# Fitting a minibinder to a hemerythrin-like domain

A tyrosine near the end of the target's last helix offers a binder both a broad aromatic face and a polar tip. The target is a bacterial hemerythrin-like domain-containing protein, and the design is a 94-residue minibinder.

Target sequence: MDPAQRTAFEAYLARVQAQRAELREAVAAVDEALARPLGTARWRERVHTALVELEHDLRDHVELTEGEDGLFETVLAEDTRLSPAVEQQRHEHDELGQRVAGSLATLEAVVPPEALPAFREELTTLVGDLVRHRQRVNDLIYEAFSVDLGGQG

Starting binder sequence: MSKKDDEEYIVIIISPKGVKIKKAKKSELSPDIEGHSDFDPKELVEIAFQIFEFLKENGVKKVDNKVLFKIALLLAFNDKFIIKKIPISDEEEE

Backbone model:
């Protein structure tokens, strides 16, 4: 590997590692904000701040996976039988992105007090779905690449 | 479905026979092999190179830059893994 290729590879890994850490932290920040007492201006402010960061970090995640020369192209080049699993992840990206954006819009339009418990429950479900999505991406990488590393067992 | 101690790990075992990568549940791991570490990007690349060179030195077929990239992706996309490097000269158990 020549020095320029190594430098680009290191930069890519740095971006992947940073993005995954930021997404994990953003999901945790939403979860922590949701655990606080309802009905305070601080609750709304903390949830909004966490969701803004989550929206940004989810966008970066989508680019790293679906973008040109991203994870999903690499997975499909390795094993075309994983196409349904990759398609499922693309679908989840669209749904999760729409739910984050919708939740931000709802917060900015001022959630009525009577709707707040249901809104918190929706966000709690979203956090769970993000955790499961992350695990499915991990499983996809493992399934695509573990065979080439000499392990059948 | 247990949500408590069924977290999965990627275990990388480096030995003279080769590199083995597998998924294992926390309950299947010995207490001495636990956790993961947050490697910085240069450490990730260095670990991937060590595994890549090990594969080449031990005659694993089709070891090229794609294998290096796959190793690095496995490490970077999984935040729960165990890396165990077994020195040939002083640690020959487990």
């Amino acid at each position: 590997m020549d020095p320029a290729q190594r430098t680009a590879f290191e930069a890519y890994l740095a971006r992947v590692q940073a993005q995954r850490a930021e997404l994990r932290e953003a999901v945790a920040a939403v979860d922590e904000a949701l655990a606080r007492p309802l009905g305070t201006a601080r609750w709304r402010e903390r949830v909004h701040t966490a969701l803004v960061e989550l929206e940004h970090d989810l966008r970066d995640h989508v680019e790293l996976t679906e973008g040109e020369d991203g994870l999903f192209e690499t997975v499909l080049a390795e094993d075309t039988r994983l196409s349904p699993a990759v398609e499922q992840q693309r679908h989840e990206h669209d749904e999760l992105g729409q739910r984050v954006a919708g939740s931000l819009a709802t917060l900015e339009a001022v959630v009525p007090p009577e709707a707040l418990p249901a809104f918190r429950e929706e966000l709690t479900t979203l956090v769970g779905d993000l955790v499961r999505h992350r695990q499915r991406v991990n499983d996809l990488i493992y399934e695509a690449f573990s065979v080439d590393l000499g392990g059948q067992g | 479905m247990s949500k408590k101690d069924d977290e999965e790990y990627i275990v990388i075992i480096i030995s003279p026979k080769g590199v083995k990568i597998k998924k294992a549940k926390k309950s299947e791991l010995s207490p001495d092999i636990e956790g993961h570490s947050d490697f910085d990007p240069k450490e990730l690349v260095e670990i991937a190179f060590q595994i890549f060179e090990f594969l080449k030195e031990n005659g694993v077929k089709k070891v090229d830059n794609k294998v290096l990239f796959k190793i690095a992706l496995l490490l970077a996309f999984n935040d729960k893994f165990i890396i165990k490097k077994i020195p040939i000269s002083d640690e020959e158990e487990e």

That tyrosine is Tyr142, and Lys23 on the binder's strand 2 rests against it. The binder's helix 1 meets the target's first helix, while its helix 2 reaches from target Phe9 and Leu13 across to Ile141 and Phe145.

All structures and binding changes here are computed predictions, not laboratory observations. Each trial alters the working design, the best so far, and is compared with it. Replacements always refer to the binder.

## Helix 2 and its surroundings

Trial 1. Could Ala76 to Arg strengthen binding to the target?

Result: No, predicted binding falls. Ala76, on helix 2, only grazes target Leu13, Val16 and Arg20, and with arginine the model cannot place the binder reliably. A long, positive side chain may be crowded here or repelled by Arg20. Alanine stays.

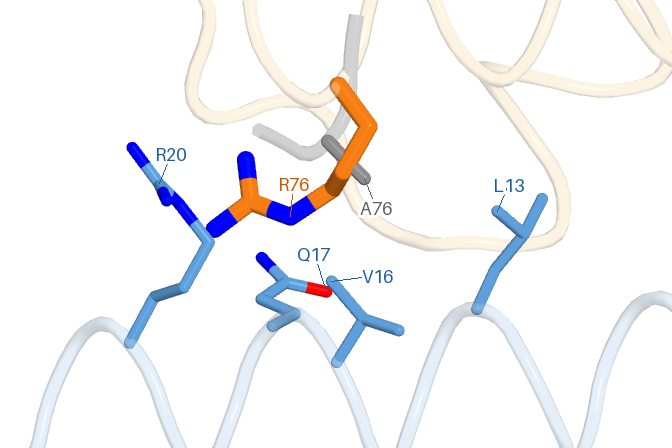
Ala76 to Arg near target Leu13, Val16, Gln17 and Arg20, with the old side chain gray, the new one orange and target residues blue. These views use one predicted model apiece and draw its polar contacts as dashes; the discussion ignores those that don't recur across predictions.

Trial 2. Were the binder to carry Leu44 to Glu and Ile71 to Phe, how would it fare?

Result: It is predicted to match the working design. On helix 1, Glu44 trades leucine's packing against target Gln17 for a hydrogen bond, while binder Phe39 loses its backbone bond to that glutamine. On helix 2, Phe71 presses against target Leu149, which isoleucine only brushes. Gains and losses may cancel, and neither replacement is kept.

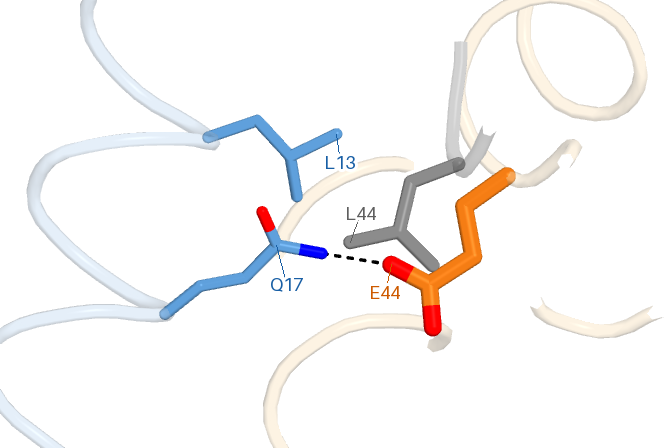
Leu44 to Glu beside target Leu13 and Gln17.

Trial 3. Does Lys70 to Arg damage the interface?

Result: No, predicted binding holds level. Both helix 2 side chains form a salt bridge with target Glu78 and lie against Phe145, so arginine seems to do much the same job, although it also reaches Leu149. The working design retains lysine.

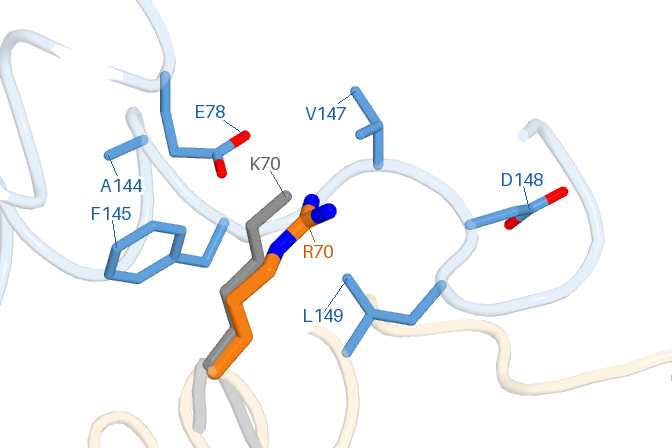
Lys70 to Arg near target Glu78, Phe145 and Leu149.

Trial 4. Is Asn78 to Phe, together with Glu94 to Gln, a favourable change?

Result: Yes, predicted binding improves. Asn78 on helix 2 hardly reaches target Asn138, whereas phenylalanine packs against both Asn138 and Tyr142. Residue 94, at the binder's tail, has no lasting target contact in either form. The added ring is the likelier cause, though it is not tested alone. Both replacements enter the working design.

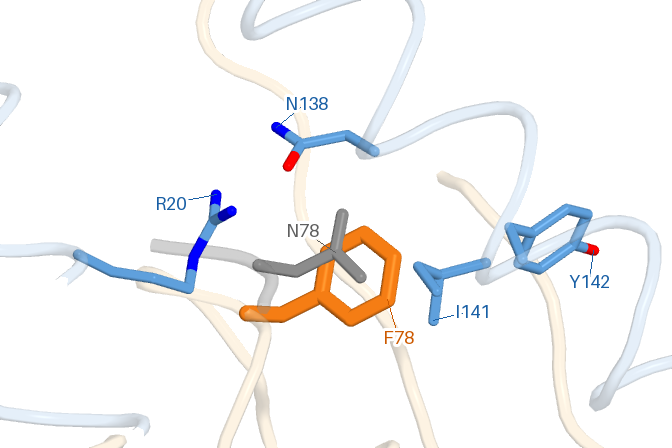
Asn78 to Phe beside target Asn138, Ile141 and Tyr142.

Trial 5. Could Phe77 to Lys boost binding?

Result: No, predicted binding drops sharply. Phe77, on helix 2, nestles among target Arg20, Leu71, Val137, Asn138 and Ile141, and its backbone hydrogen-bonds to Arg20. Lysine yields no dependable binding arrangement, probably because it puts a charge into a largely nonpolar pocket beside an arginine. Phenylalanine remains.

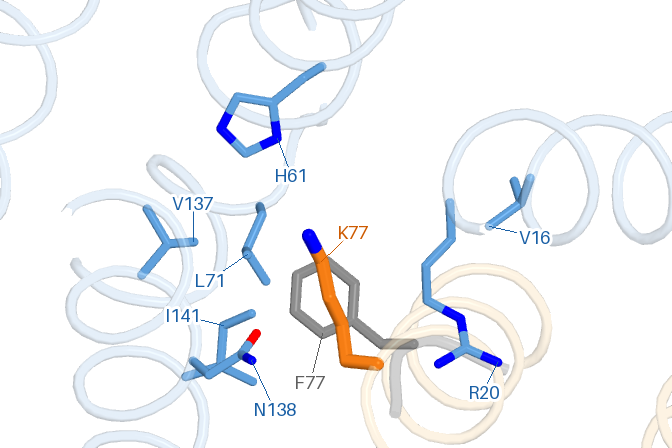
Phe77 to Lys among target Val16, Arg20, Leu71, Val137 and Ile141.

## Strand 2 and the face of helix 2

Trial 6. With Ile21 to Tyr and Ala72 to Phe, how would the binder compare?

Result: It is predicted to bind less well. On strand 2, Tyr21 keeps isoleucine's contact with target Leu149, adds Tyr142 and Ser146, and bonds to Tyr142 through its backbone. On helix 2, Phe72 meets the same target Phe9 and Leu13 as alanine. Binder Phe77, however, loses its packing against Val137 and Asn138, so the added bulk may unseat the helix. The pair is dropped.

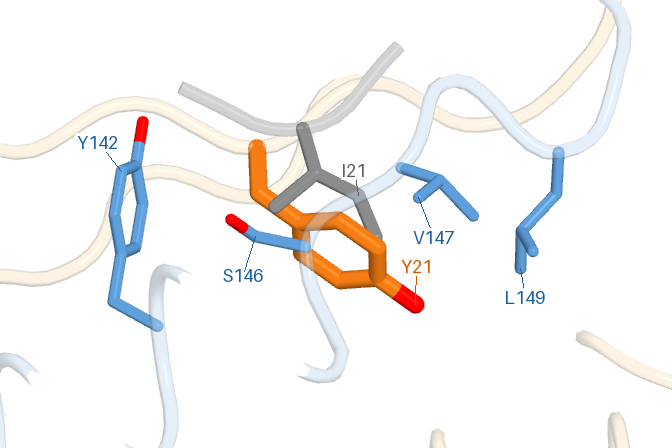
Ile21 to Tyr near target Tyr142, Ser146 and Leu149.

Trial 7. Does Lys70 to Tyr harm the interface?

Result: No, binding is expected to hold. Tyrosine exchanges the salt bridge with target Glu78 for a hydrogen bond and still lies against Glu78 and Phe145. This suggests that a neutral hydrogen-bond donor can stand in for the positive charge. With no clear gain, lysine stays.

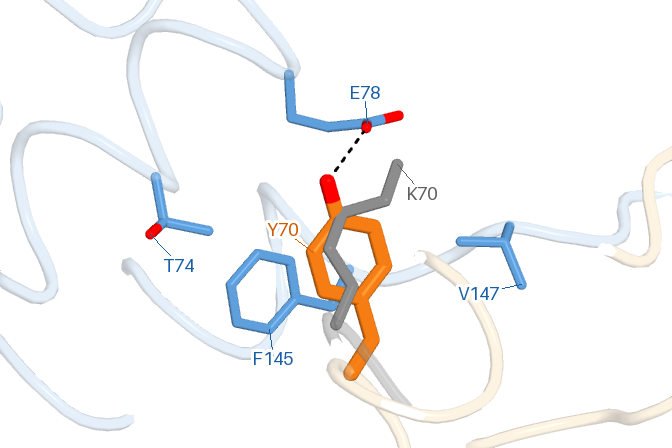
Lys70 to Tyr beside target Glu78 and Phe145.

Trial 8. Is the pairing of Ala72 to Phe and Phe78 to Tyr favourable?

Result: No, the prediction is unfavourable. Tyr78 keeps contact with target Asn138 but gives up Tyr142, and Phe72 finds no partners beyond Phe9 and Leu13. As in trial 6, binder Phe77 loses Val137 and Asn138. The shared Phe72 is therefore a suspect, although it is never tried alone. Neither replacement is retained.

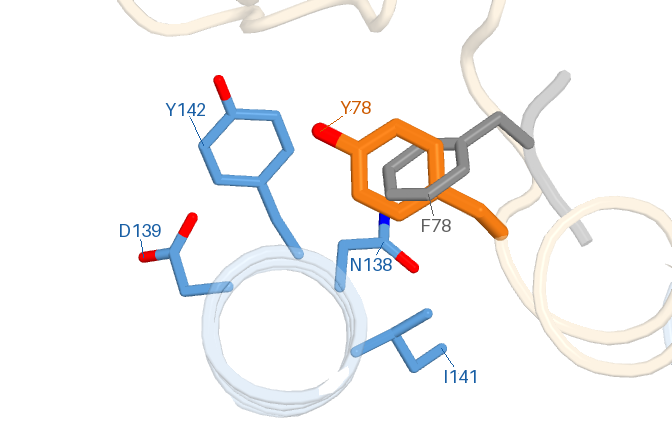
Phe78 to Tyr near target Asn138, Ile141 and Tyr142.

Trial 9. Could Ala76 to Ser tighten binding?

Result: No, predicted binding stays level. Alanine here rests on target Leu13, while serine only skims Leu13, Val16, Gln17 and Arg20. A small, uncharged side chain apparently fits where arginine does not, but it brings no advantage, and alanine is kept.

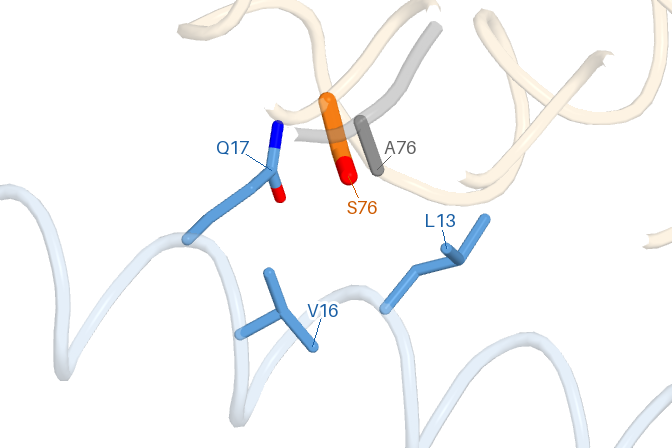
Ala76 to Ser near target Leu13, Val16 and Gln17.

Trial 10. Were the binder to carry Lys23 to Val and Leu74 to Asp, how would it fare?

Result: Far worse in the prediction, with no reliable placement on the target. Lys23 on strand 2 supplies a salt bridge to target Asp139 and packing against Tyr142, and Leu74 on helix 2 covers target Phe145. Valine cannot form that bridge, and aspartate is a poor partner for a nonpolar ring. Either could be responsible, and both are discarded.

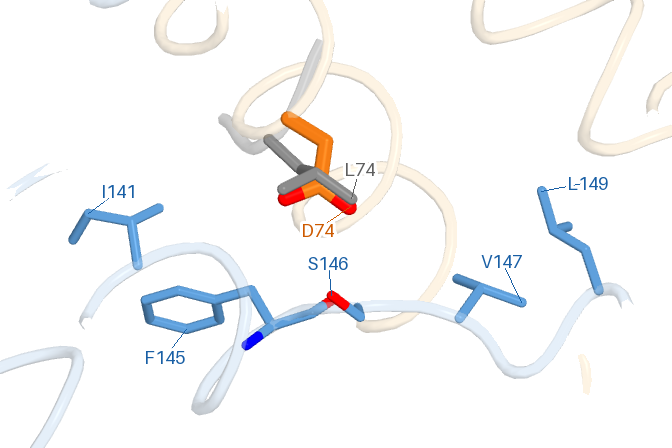
Leu74 to Asp near target Ile141, Phe145 and Leu149.

Trial 11. Do Ala72 to Glu and Ala76 to Glu together damage the interface?

Result: Yes, predicted binding suffers severely, and no trustworthy complex emerges. The alanines lie a turn apart on helix 2, both against target Leu13, with Ala72 also on Phe9. Burying larger, charged groups against this oily surface is probably costly, even with target Arg20 nearby. Both alanines stay.

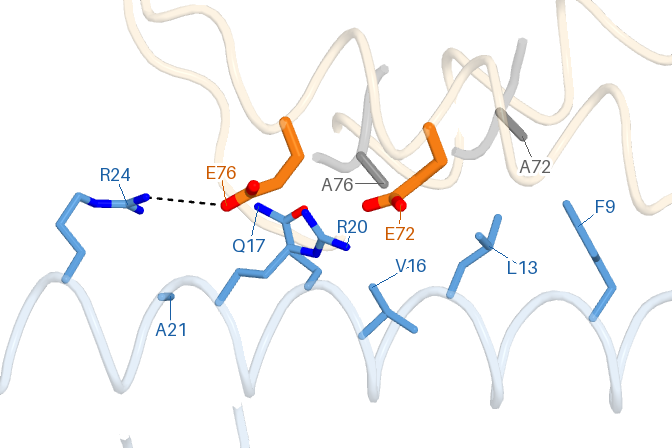
Ala72 to Glu and Ala76 to Glu near target Phe9, Leu13, Val16 and Arg20.

Trial 12. Is Phe69 to Glu, combined with Leu73 to Gly, favourable for binding?

Result: No, it is predicted to be strongly unfavourable, leaving the binder's position uncertain. On helix 2, Phe69 covers target Met1 and Phe9, and Leu73 meets target Val16, Leu71 and Phe145. Glutamate brings charge to this nonpolar patch, while glycine removes a side chain and tends to loosen helices. Their effects cannot be separated, and neither is kept.

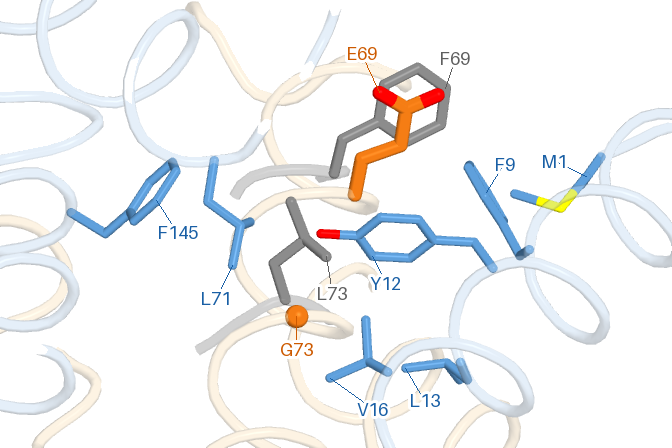
Phe69 to Glu and Leu73 to Gly near target Met1, Phe9, Val16, Leu71 and Phe145.

## Helix 1 and the target's first helix

Trial 13. Could Val45 to Ile, with Phe78 to Asn, improve binding?

Result: No, predicted binding weakens. On helix 1, Val45 touches target Arg6, Phe9 and Glu10, whereas isoleucine touches Glu10 and Leu13. Asn78 loses target Tyr142 and only grazes Asn138. This reversal fits a useful role for the ring added in trial 4, though Ile45 may share the blame. Both replacements are dropped.

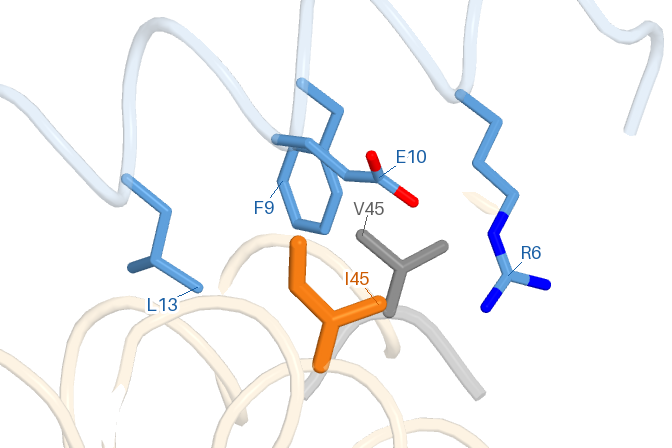
Val45 to Ile near target Arg6, Phe9, Glu10 and Leu13.

Trial 14. With Phe49 to Tyr, how would the binder compare with the working design?

Result: It is predicted to bind far better. Both rings pack from helix 1 against target Arg6, so the local contacts do not explain a gain this large. Elsewhere, binder Glu8 gains a hydrogen bond to target Asn138, and binder Val19 forms one with target Leu149, backbone to backbone. The added hydroxyl may subtly reseat the binder. Tyr49 is carried forward.

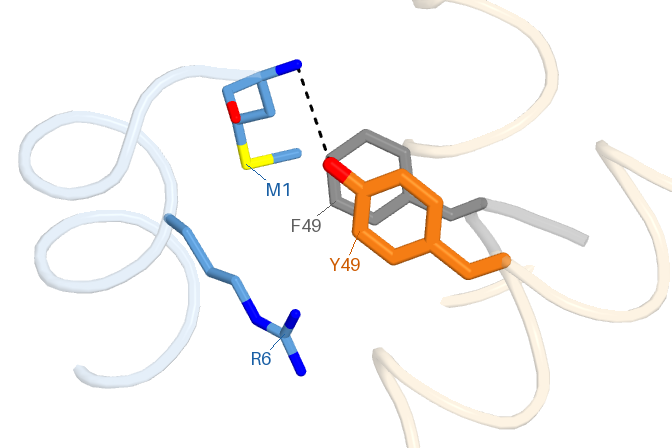
Phe49 to Tyr beside target Met1 and Arg6.

## Around target Phe145 and the tail

Trial 15. Do Val19 to Leu and Lys70 to Arg harm the interface?

Result: No, predicted binding benefits greatly. On strand 2, Leu19 retains the backbone bond to target Leu149 and adds packing against it. Arg70 keeps the Glu78 salt bridge and Phe145 contact while gaining a hydrogen bond to the target's Ser146 backbone. Binder Ile21 also bonds through its backbone to target Asp148.

The target's tail thus seems more securely held. Arginine alone makes little difference in trial 3, so the gain may come from leucine, the combination or the changed background. Both join the working design.

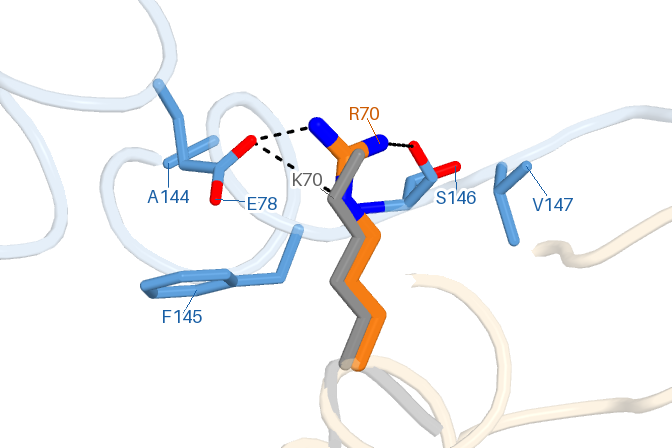
Lys70 to Arg near target Glu78, Phe145 and Ser146.

Trial 16. Is Lys4 to Glu, together with Arg70 to Leu, a favourable change?

Result: No, predicted binding is much poorer. Residue 4, in the binder's opening loop, has no persistent target contact either way. Leu70 rests on target Thr74 and Glu78 but loses the salt bridge, the Ser146 bond and the Phe145 contact. The binder shifts, and its Val45 and Tyr49 leave target Arg6.

Unlike lysine, arginine and tyrosine, leucine has no polar tip to offer Glu78. That is a plausible cause, though an effect of Glu4 is not excluded. Neither replacement is kept.

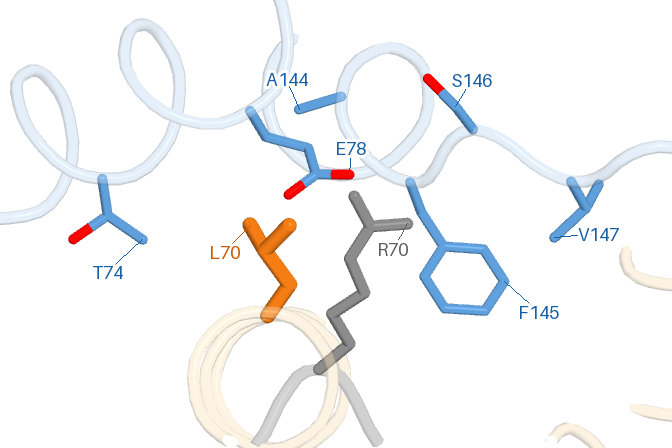
Arg70 to Leu near target Thr74, Glu78, Phe145 and Ser146.

Trial 17. Could Leu73 to Met and Ala76 to Asn boost binding?

Result: No, predicted binding is about unchanged. Met73 stays on target Phe145 but trades Leu71 for Phe9 and Tyr12. Asn76 keeps alanine's packing against target Leu13 and Gln17, and adds hydrogen bonds to Gln17 and the Leu13 backbone. Those bonds may merely repay the cost of shedding water. The working design stands.

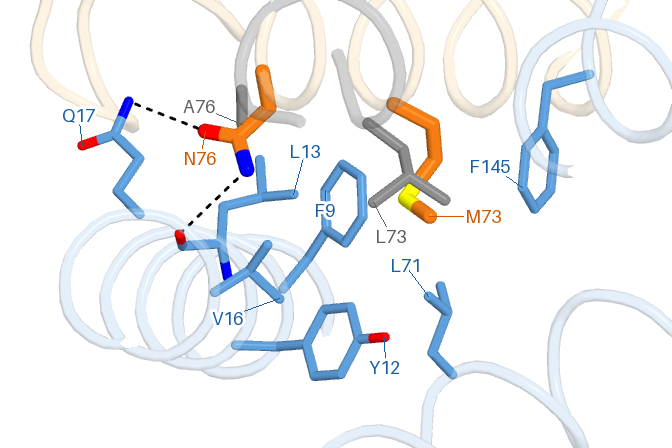
Leu73 to Met and Ala76 to Asn near target Phe9, Tyr12, Leu13, Gln17 and Phe145.

## The assembled complex

The best design comes from trial 15 and carries Val19 to Leu, Phe49 to Tyr, Lys70 to Arg, Asn78 to Phe and Glu94 to Gln. It is predicted to bind far better than the starting design, with a confidently modelled interface.

Final binder sequence: MSKKDDEEYIVIIISPKGLKIKKAKKSELSPDIEGHSDFDPKELVEIAYQIFEFLKENGVKKVDNKVLFRIALLLAFFDKFIIKKIPISDEEEQ

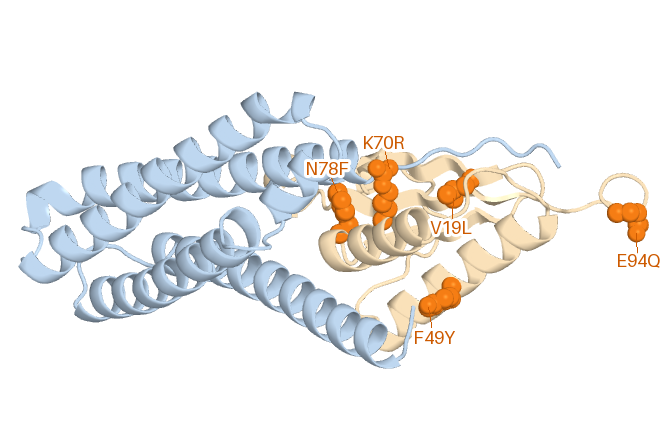
The whole final complex, with the target pale blue, the binder pale orange and side chains that differ from the start as orange spheres.

## What this target wants

The predictions favour a nonpolar face on the binder's helix 2. Phe77 fills the pocket by target Val16, Leu71 and Ile141, while Phe69, Leu73 and Leu74 surround target Phe145, and Phe78 covers target Asn138 and Tyr142. Binder position 72 appears best kept small, and position 76 modest in size and uncharged.

At the edges, they favour a long side chain at binder position 70 that can bond to target Glu78, and Lys23 paired with target Asp139. Tyrosine is preferred at binder position 49, where in the final model it rests on target Arg6 and bonds to the Met1 backbone. Leu19, accompanied by Arg70, suits the target's tail at Leu149.

The predictions argue against charges on the nonpolar face, extra bulk at position 72, and stripping position 73 of its side chain or position 70 of its polar tip. Much of this evidence comes from paired replacements, so the clearest single-position lessons are to keep Phe77, avoid Arg76 and choose Tyr49.